Client: The target is a Rhizomicrobium transcriptional regulator with an XRE-family helix-turn-helix domain, possibly only part of the full protein.

Target sequence: MNSTQKNENTMKSAQGSGSSTDRRKRSRVLDAEVGQSIRQHRKSAKMTLQGLADRLGIAYQQVQKYETGVNRVGAGRLMEIAEILNIPVSSFFETGHDPEGHSDGEAVLMGRQLLTTFMKIKDPQKRKSALTYIRTLAESE

My starting minibinder: SNREKIRQLFEVAYALQIIWFALLLGMEISVEEIVSIPMGFVKKYKGNEALVNILNRLIGEVRRSGGDKDEIQLHLFRAAKRILREVRKLS

Predicted structure:
């Protein structure tokens, strides 16, 4: 009977521990929660995985990876998804489907405009200036 | 009034979303810069107990994150969602 049990599999099983694995698990929690929000809104729009993939110009498996959090969704891609689903990007922060949502209030409209305007800023220095201004809004008179 | 509290909740929720997107865009923002915004709102809106509780929780969570960008984004994402949930309770 061959007793050479030292093989590559032992090293592979030992790779499941360590700080890099823990960081990946924390990253996956964030990406999974963002992905779940994408899935909820896609389903609310009655759009299939293939339908969204076609509109994005990517493979169906890539959309699936976004929705499960295996692949992180970048800011530009998230804006494209919001556009395709015809929702404001702020919708990804809302829990569950809310057909009677609080969309008509003055504060909601102003907040959506502020977020949308911020996302249109492409110059890194102007983005930083906008964040400094947001800090000023938090200050008491 | 509930109308003023709702206005405050929306203002803060959108501010947190802007920080969240700034981090997603890859902007370099220190822990103290991130924390300074909810700290300011805690002082500004001290009469809004639900909002203050959510923001104090967020401040602690961000400070304990050790500068981990993904962990900070998770806390911001969840805090914004909690605030919007409070709006629904008052509506």
């Amino acid at each position: 009977m061959n007793s050479t049990q030292k093989n590559e599999n032992t090293m592979k099983s030992a790779q499941g521990s360590g700080s890099s694995t823990d960081r990946r698990k924390r990253s996956r929690v964030l990406d999974a929660e963002v992905g779940q929000s994408i899935r909820q809104h896609r389903k609310s729009a009655k759009m299939t995985l293939q339908g969204l993939a076609d509109r994005l110009g990517i493979a169906y498996q890539q959309v699936q990876k976004y929705e499960t959090g295996v692949n992180r969704v970048g800011a530009g891609r998230l804006m494209e998804i919001a556009e395709i689903l015809n929702i404001p990007v702020s919708s990804f922060f809302e829990t569950g489907h809310d057909p009677e949502g609080h969309s008509d209030g003055e504060a909601v409209l102003m907040g959506r405009q502020l977020l949308t305007t911020f996302m249109k800023i492409k110059d890194p220095q102007k983005r930083k200036s906008a964040l400094t201004y947001i800090r000023t809004l938090a200050e008491s008179e | 009034s509930n109308r003023e509290k709702i206005r405050q909740l929306f203002e803060v929720a959108y501010a947190l979303q802007i920080i969240w997107f700034a981090l997603l865009l890859g902007m370099e923002i220190s822990v103290e810069e991130i924390v300074s915004i909810p700290m300011g709102f805690v002082k500004k809106y001290k009469g809004n107990e639900a909002l203050v509780n959510i923001l104090n929780r967020l401040i602690g969570e961000v400070r304990r994150s050790g500068g981990d960008k993904d962990e900070i984004q998770l806390h911001l994402f969840r805090a914004a969602k909690r605030i919007l949930r409070e709006v629904r309770k008052l509506s």

What is the site like?

Consultant: It is mostly helical, with hydrophobic target residues such as Leu78, Phe93, Leu115 and Phe118 among charged ones such as Arg72 and Arg127. All structures and binding outcomes here are computed, not measured.

Client: Each trial alters the reference, the best design so far. Swapped residues are the binder's, and the partners they touch are the target's. What is the predicted impact of aspartate in place of Leu25, which lies against Ala75 and Arg127?

Consultant: Predicted binding strengthens, and this becomes the reference. Asp25 forms a salt bridge with Arg127, which probably suits that charged neighbor better than leucine does.

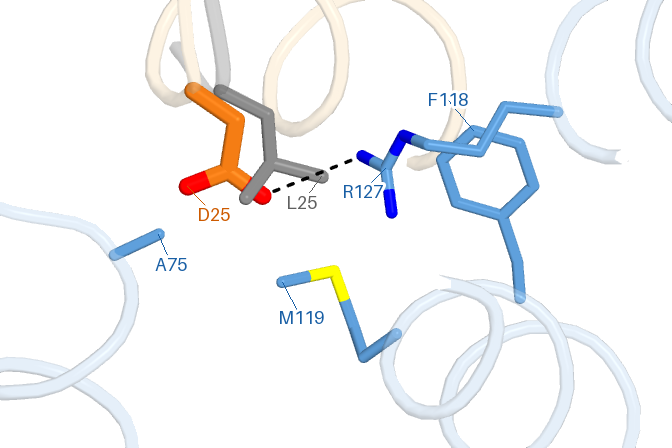
Aspartate in place of Leu25 near target Ala75 and Arg127, with the old side chain gray, the new orange and target residues blue. The close-ups each come from a single predicted structure, whose polar contacts are dashed; the text goes by what most predictions agree on, which may be fewer bonds.

Client: Could lysine in place of Phe10, which touches His102 and Val108, boost predicted binding?

Consultant: No, it likely stays level, so the reference stands. Lys10 still meets Val108, suggesting that a ring is dispensable here.

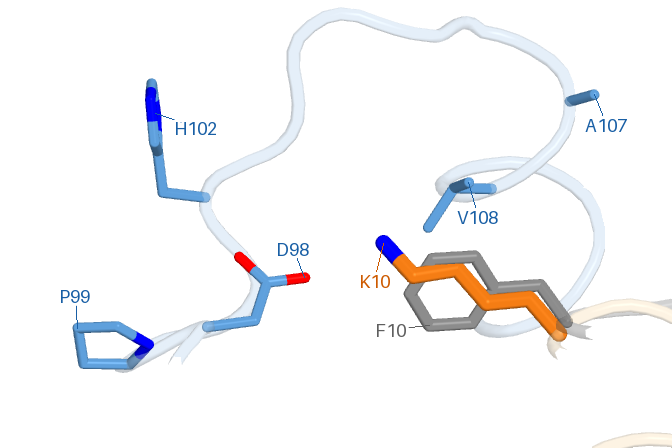
Lysine in place of Phe10, with target His102 and Val108.

Client: Would tyrosine in place of Gln17, beside Ser90 and Phe93, be expected to raise or lower binding?

Consultant: Lower it sharply. Tyr17 hydrogen-bonds to Phe93's backbone and reaches Leu115, but binder Trp20 and Phe21 both lose target Leu78. The bulky ring may dislodge its neighbors.

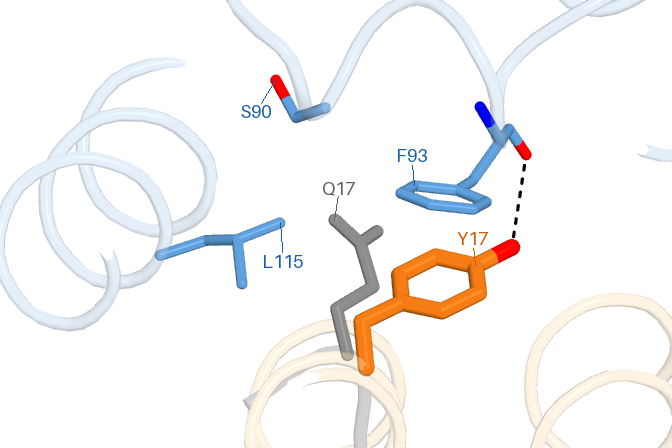
Tyrosine in place of Gln17, with target Ser90, Phe93 and Leu115.

Client: Next come lysine in place of both Arg3 and binder Glu33, glutamine in place of Met27, and valine in place of Phe77. The originals respectively graze Asp104, pair with Lys128, touch Arg127, Lys128 and Leu131, and cover a patch including Val34 and Phe93. Does the modelled fit improve?

Consultant: No, predicted binding worsens greatly, and no reliable complex emerges. Charge reversal beside Lys128 or lost hydrophobic bulk could contribute, but the swaps cannot be separated.

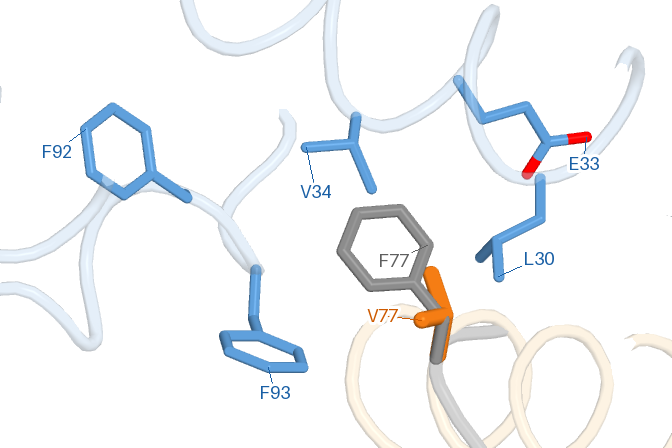
Valine in place of Phe77, overlaid on the earlier pose, with target Leu30, Val34 and Phe93.

Client: Take alanine in place of Arg7, glutamine in place of Leu24, and glutamate in place of both Ile19 and Asp68. Leu24 rests against Gly74 and Ala75; the others only brush the target. What is the predicted impact?

Consultant: Computed binding drops steeply, although Gln24 hydrogen-bonds to Val73's backbone and Glu68 pairs with Arg23 and Arg26. The binder loses its bonds to Lys128, and Glu19 puts charge near hydrophobic Leu131; either might outweigh those gains.

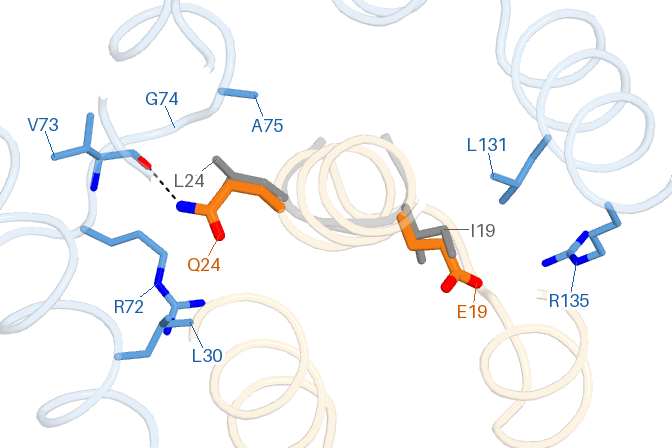
Glutamine in place of Leu24 and glutamate in place of Ile19, with target Val73, Gly74 and Leu131.

Client: Consider tyrosine in place of both Ile18 and binder Glu33, glutamate in place of Asp70, and methionine in place of Leu84. Ile18 sits among Leu114, Leu115, Phe118 and Ile134; Glu33 pairs with Lys128; Asp70 bonds to Ser27 and Arg72; Leu84 touches Phe93 and Glu94. Could these boost predicted binding?

Consultant: No, they likely reduce it greatly. Tyr33 reaches Leu131 and Arg135, but Glu70 loses Ser27 and Met84 makes little contact. Tyr18 stretches to Arg127's backbone while binder Ala22 loses target Phe118, so crowding is one possible cause.

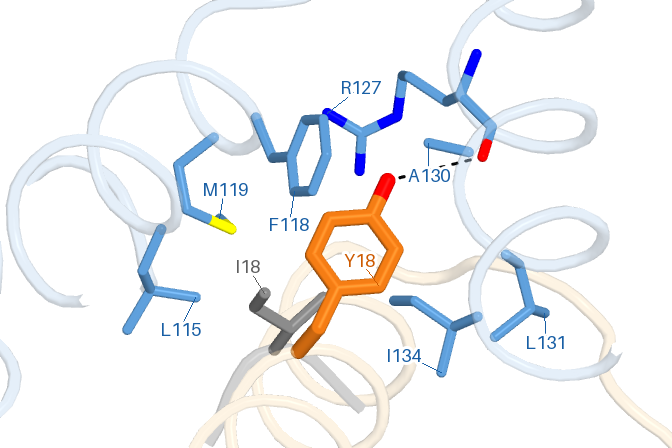
Tyrosine in place of Ile18, with target Leu115, Phe118, Arg127 and Ile134.

Client: Would isoleucine in place of Trp20, which lies against Val34, Leu78 and Phe93, raise or lower predicted binding?

Consultant: Lower it drastically; the binder no longer has a convincing placement. Isoleucine is presumably too small to span that hydrophobic patch.

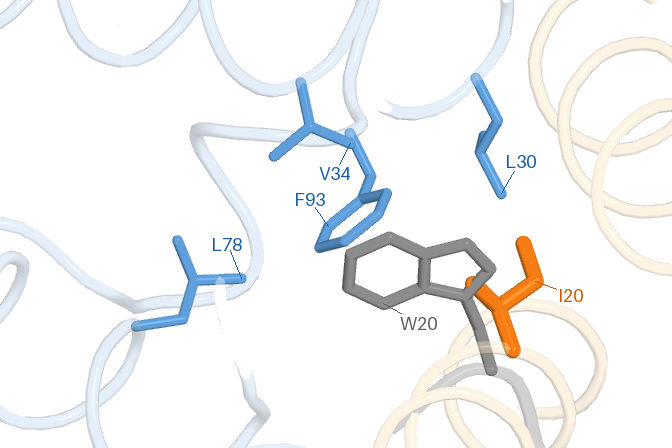
Isoleucine in place of Trp20, with target Val34, Leu78 and Phe93.

Client: Now phenylalanine in place of Leu24, aspartate in place of Ser36, serine in place of Asp68, and valine in place of Lys81. Leu24 meets Gly74 and Ala75, Lys81 meets Phe93, and the others are peripheral. Does modelled complementarity improve?

Consultant: No, predicted binding is far worse. Phe24 extends to Arg72 and Val73, Val81 keeps Phe93, Ser68 lacks a steady partner, and binder Gln17 loses target Ser90. These changes don't clearly explain the drop.

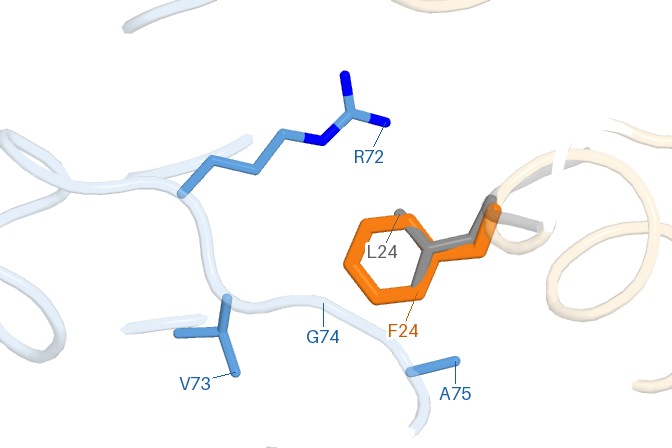
Phenylalanine in place of Leu24, with target Arg72, Val73, Gly74 and Ala75.

Client: What is the predicted impact of glutamate in place of Asp70, bonded to Ser27 and Arg72, with glutamine in place of Ser91, which touches His102?

Consultant: Predicted binding weakens. Glu70 keeps the salt bridge but loses the Ser27 hydrogen bond, and Gln91 only skims His102. Aspartate's shorter reach may suit Ser27, though either swap could be responsible.

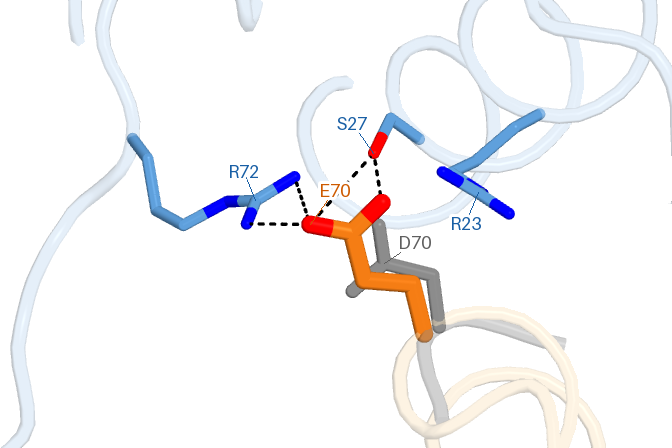
Glutamate in place of Asp70, with target Ser27 and Arg72.

Client: Could isoleucine in place of Gln17, beside Ser90 and Phe93, plus asparagine in place of Leu84, against Phe93 and Glu94, boost predicted binding?

Consultant: Yes, they likely boost it, and both enter the reference. Ile17 adds Thr95 and Leu115 to its contacts, while Asn84 hydrogen-bonds to Glu94's backbone. Compact hydrophobic packing and a polar partner for the loop may both help.

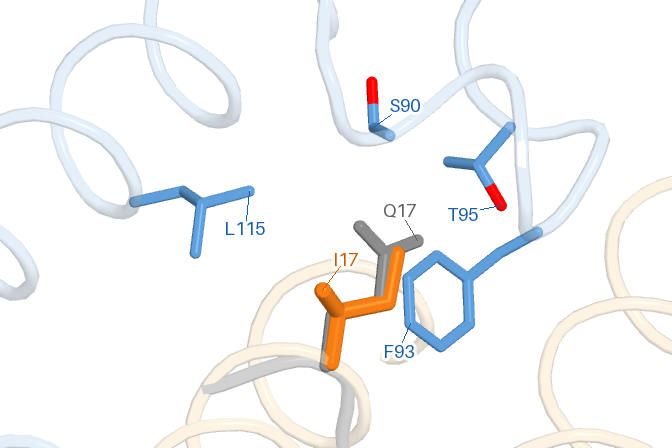
Isoleucine in place of Gln17, with target Ser90, Phe93, Thr95 and Leu115.

Client: Would lysine in place of Phe77, which covers target Glu33, Val34 and Phe93, be expected to raise or lower binding?

Consultant: Lower it severely, leaving no dependable binding arrangement. Despite the nearby glutamate, this patch probably cannot accommodate a buried charge.

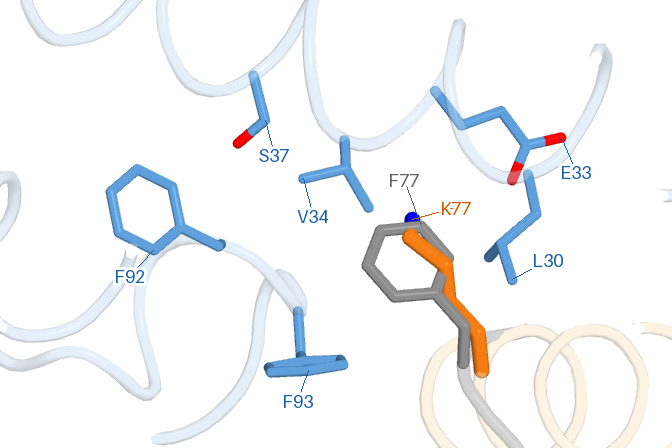
Lysine in place of Phe77, with target Glu33, Val34 and Phe93.

Client: Does alanine in place of Asp25, the partner of Arg127, improve the modelled fit?

Consultant: No, predicted binding worsens. Ala25 hardly reaches Arg127, supporting the idea that the salt bridge helps.

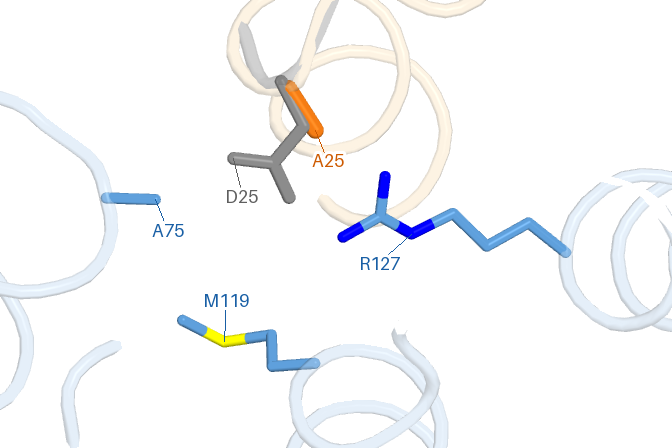
Alanine in place of Asp25, with target Ala75, Met119 and Arg127.

Client: Tyr14 hydrogen-bonds to Ser90 and touches Thr95, Gly111, Arg112 and Leu115. What is the predicted impact of tryptophan in its place?

Consultant: Computed binding falls substantially. Trp14 keeps most partners but loses Thr95 and the hydrogen bond. Tyrosine's hydroxyl and narrower ring both plausibly matter.

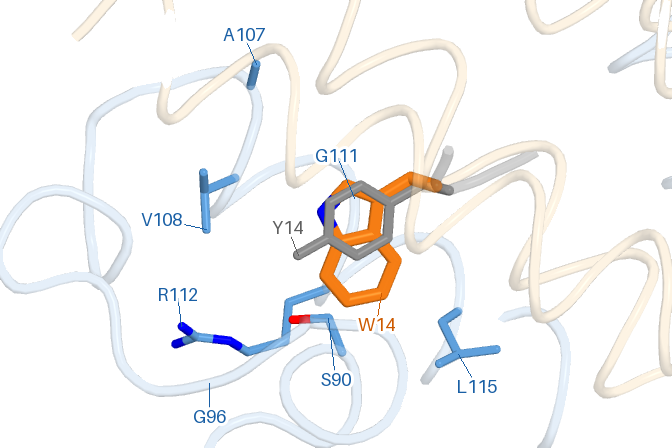
Tryptophan in place of Tyr14, with target Ser90, Gly111, Arg112 and Leu115.

Client: Try tryptophan in place of Asp25, leucine in place of Met27, tyrosine in place of Phe77, and phenylalanine in place of Arg78. Asp25 and Arg78 pair with target Arg127 and Glu33 respectively; Met27 touches Arg127, Lys128 and Leu131; Phe77 covers Val34 and Phe93. Could these boost predicted binding?

Consultant: No, they likely reduce it heavily. Trp25 gains Phe118 and Met119, and Tyr77 bonds to Phe92's backbone, but Leu27 loses Leu131 and Tyr77 loses Val34. Both salt bridges vanish, which the added packing may fail to repay.

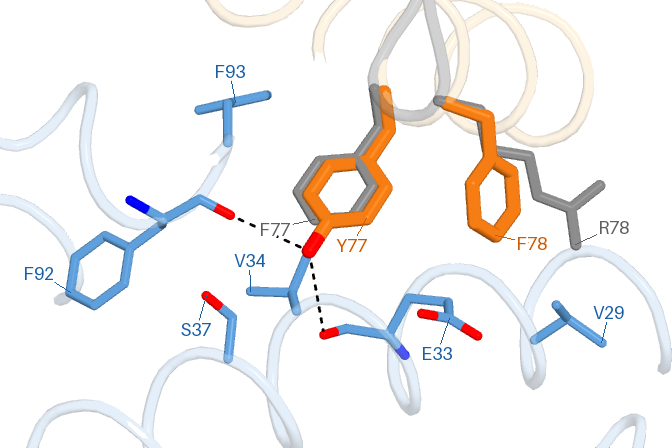
Tyrosine in place of Phe77 and phenylalanine in place of Arg78, with target Glu33, Phe92 and Phe93.

Client: Take aspartate in place of Met27, isoleucine in place of Phe77, arginine in place of Lys81, and tyrosine in place of Ser91. The first two have those same partners, Lys81 meets Phe93 and pairs with Glu94, and Ser91 grazes Asp98 and His102. Would predicted binding rise or fall?

Consultant: Neither, most likely, so the reference stays. Ile77 retains only Phe93, but Asp27 pairs with Arg127, Arg81 bridges target Glu33 and Glu94, and Tyr91 leans on His102. Gains may offset losses.

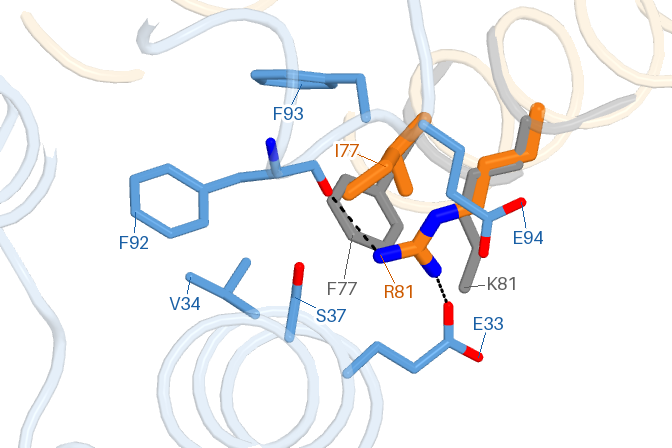
Arginine in place of Lys81 and isoleucine in place of Phe77, with target Glu33, Phe93 and Glu94.

Client: Next are valine in place of Ile18, tryptophan in place of binder Glu33, methionine in place of Gln73, and serine in place of Ala79. Ile18 occupies the Phe118 pocket, Glu33 pairs with Lys128, Gln73 touches Leu30, and Ala79 has no steady partner. Does modelled complementarity improve?

Consultant: Yes, predicted binding improves, making this the reference. Val18 keeps the pocket, Trp33 lies against Leu131 and Arg135, Met73 keeps Leu30, and Ser79 stays uninvolved. Binder Ala15 and Ala22 gain target Ile134 and Leu131, perhaps because the helix settles closer, but no single swap can be credited.

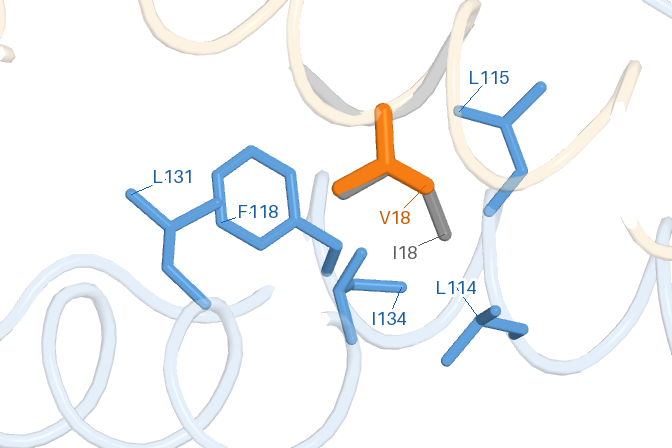
Valine in place of Ile18, with target Leu114, Leu115, Phe118 and Ile134.

Client: Consider valine in place of Ile17, isoleucine in place of Val18, leucine in place of Ile29, and glutamate in place of Lys44. The originals respectively touch Phe93 and Leu115, fill the Phe118 pocket, meet Leu131, and hydrogen-bond to Leu137's backbone. What is the predicted impact?

Consultant: Predicted binding declines. The hydrophobic replacements keep their partners, but Glu44 cannot donate that hydrogen bond and touches Ser140 instead. Binder Ala15 and Ile37 lose target Ile134, suggesting looser packing along that helix.

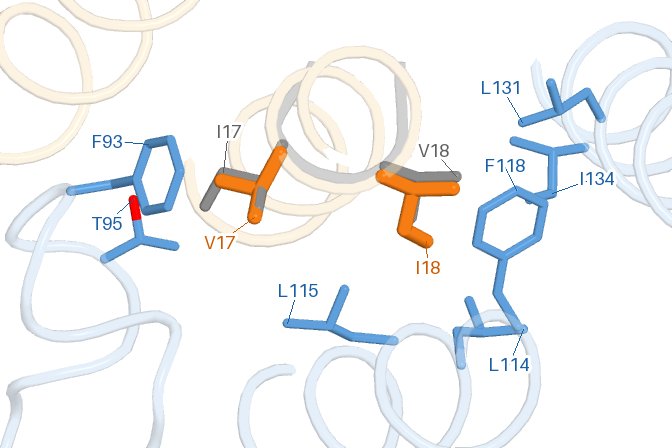
Isoleucine in place of Val18 and valine in place of Ile17, with target Phe93, Leu115, Phe118 and Ile134.

Client: Phe21 nestles among Ala75, Leu78, Val89, Phe93, Leu115 and Met119, while Arg88 brushes His97. Could alanine in place of Phe21, with serine in place of Arg88, boost predicted binding?

Consultant: No, it likely plummets, with no trustworthy complex. Emptying Phe21's pocket is the likelier cause, though neither swap is tested alone.

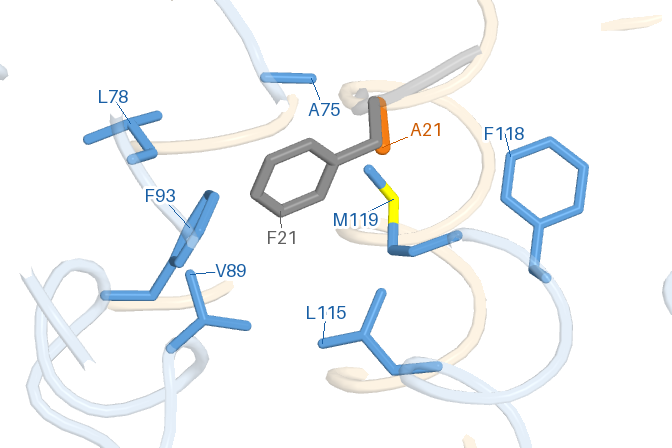
Alanine in place of Phe21, overlaid on the earlier pose, with target Leu78, Val89, Phe93 and Leu115.

Client: Which design is best overall?

Consultant: The one carrying Ile17, Val18, Asp25, Trp33, Met73, Ser79 and Asn84. Its interface is confidently modelled, and it is predicted to bind far better than the start.

Final sequence: SNREKIRQLFEVAYALIVIWFALLDGMEISVEWIVSIPMGFVKKYKGNEALVNILNRLIGEVRRSGGDKDEIMLHLFRSAKRINREVRKLS

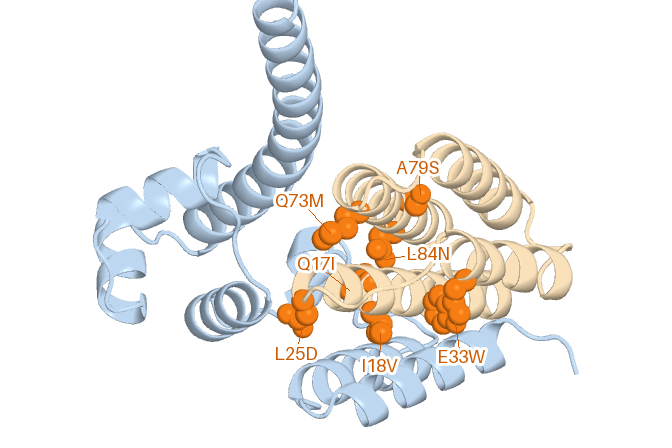
The final complex, with the target pale blue, the binder pale orange and side chains that differ from the start as orange spheres.

Client: What does this target want from a binder?

Consultant: The predictions favor aromatic Trp20, Phe21 and Phe77 over the target's hydrophobic surface around Phe93, and Tyr14 bonding to target Ser90. Binder positions 17 and 18 seem to suit compact hydrophobic side chains. At the margins, they favor binder Asp25 facing target Arg127 and, less certainly, binder Asp70 facing target Ser27 and Arg72. Binder Trp33 and Asn84 belong to improved combinations, while position 10 tolerates lysine.

They disfavor shrinking binder position 20 and probably 21, lysine at 77, tryptophan at 14, and tyrosine at 17 and possibly 18. Extra hydrogen bonds or salt bridges do not appear to compensate for a disturbed hydrophobic core.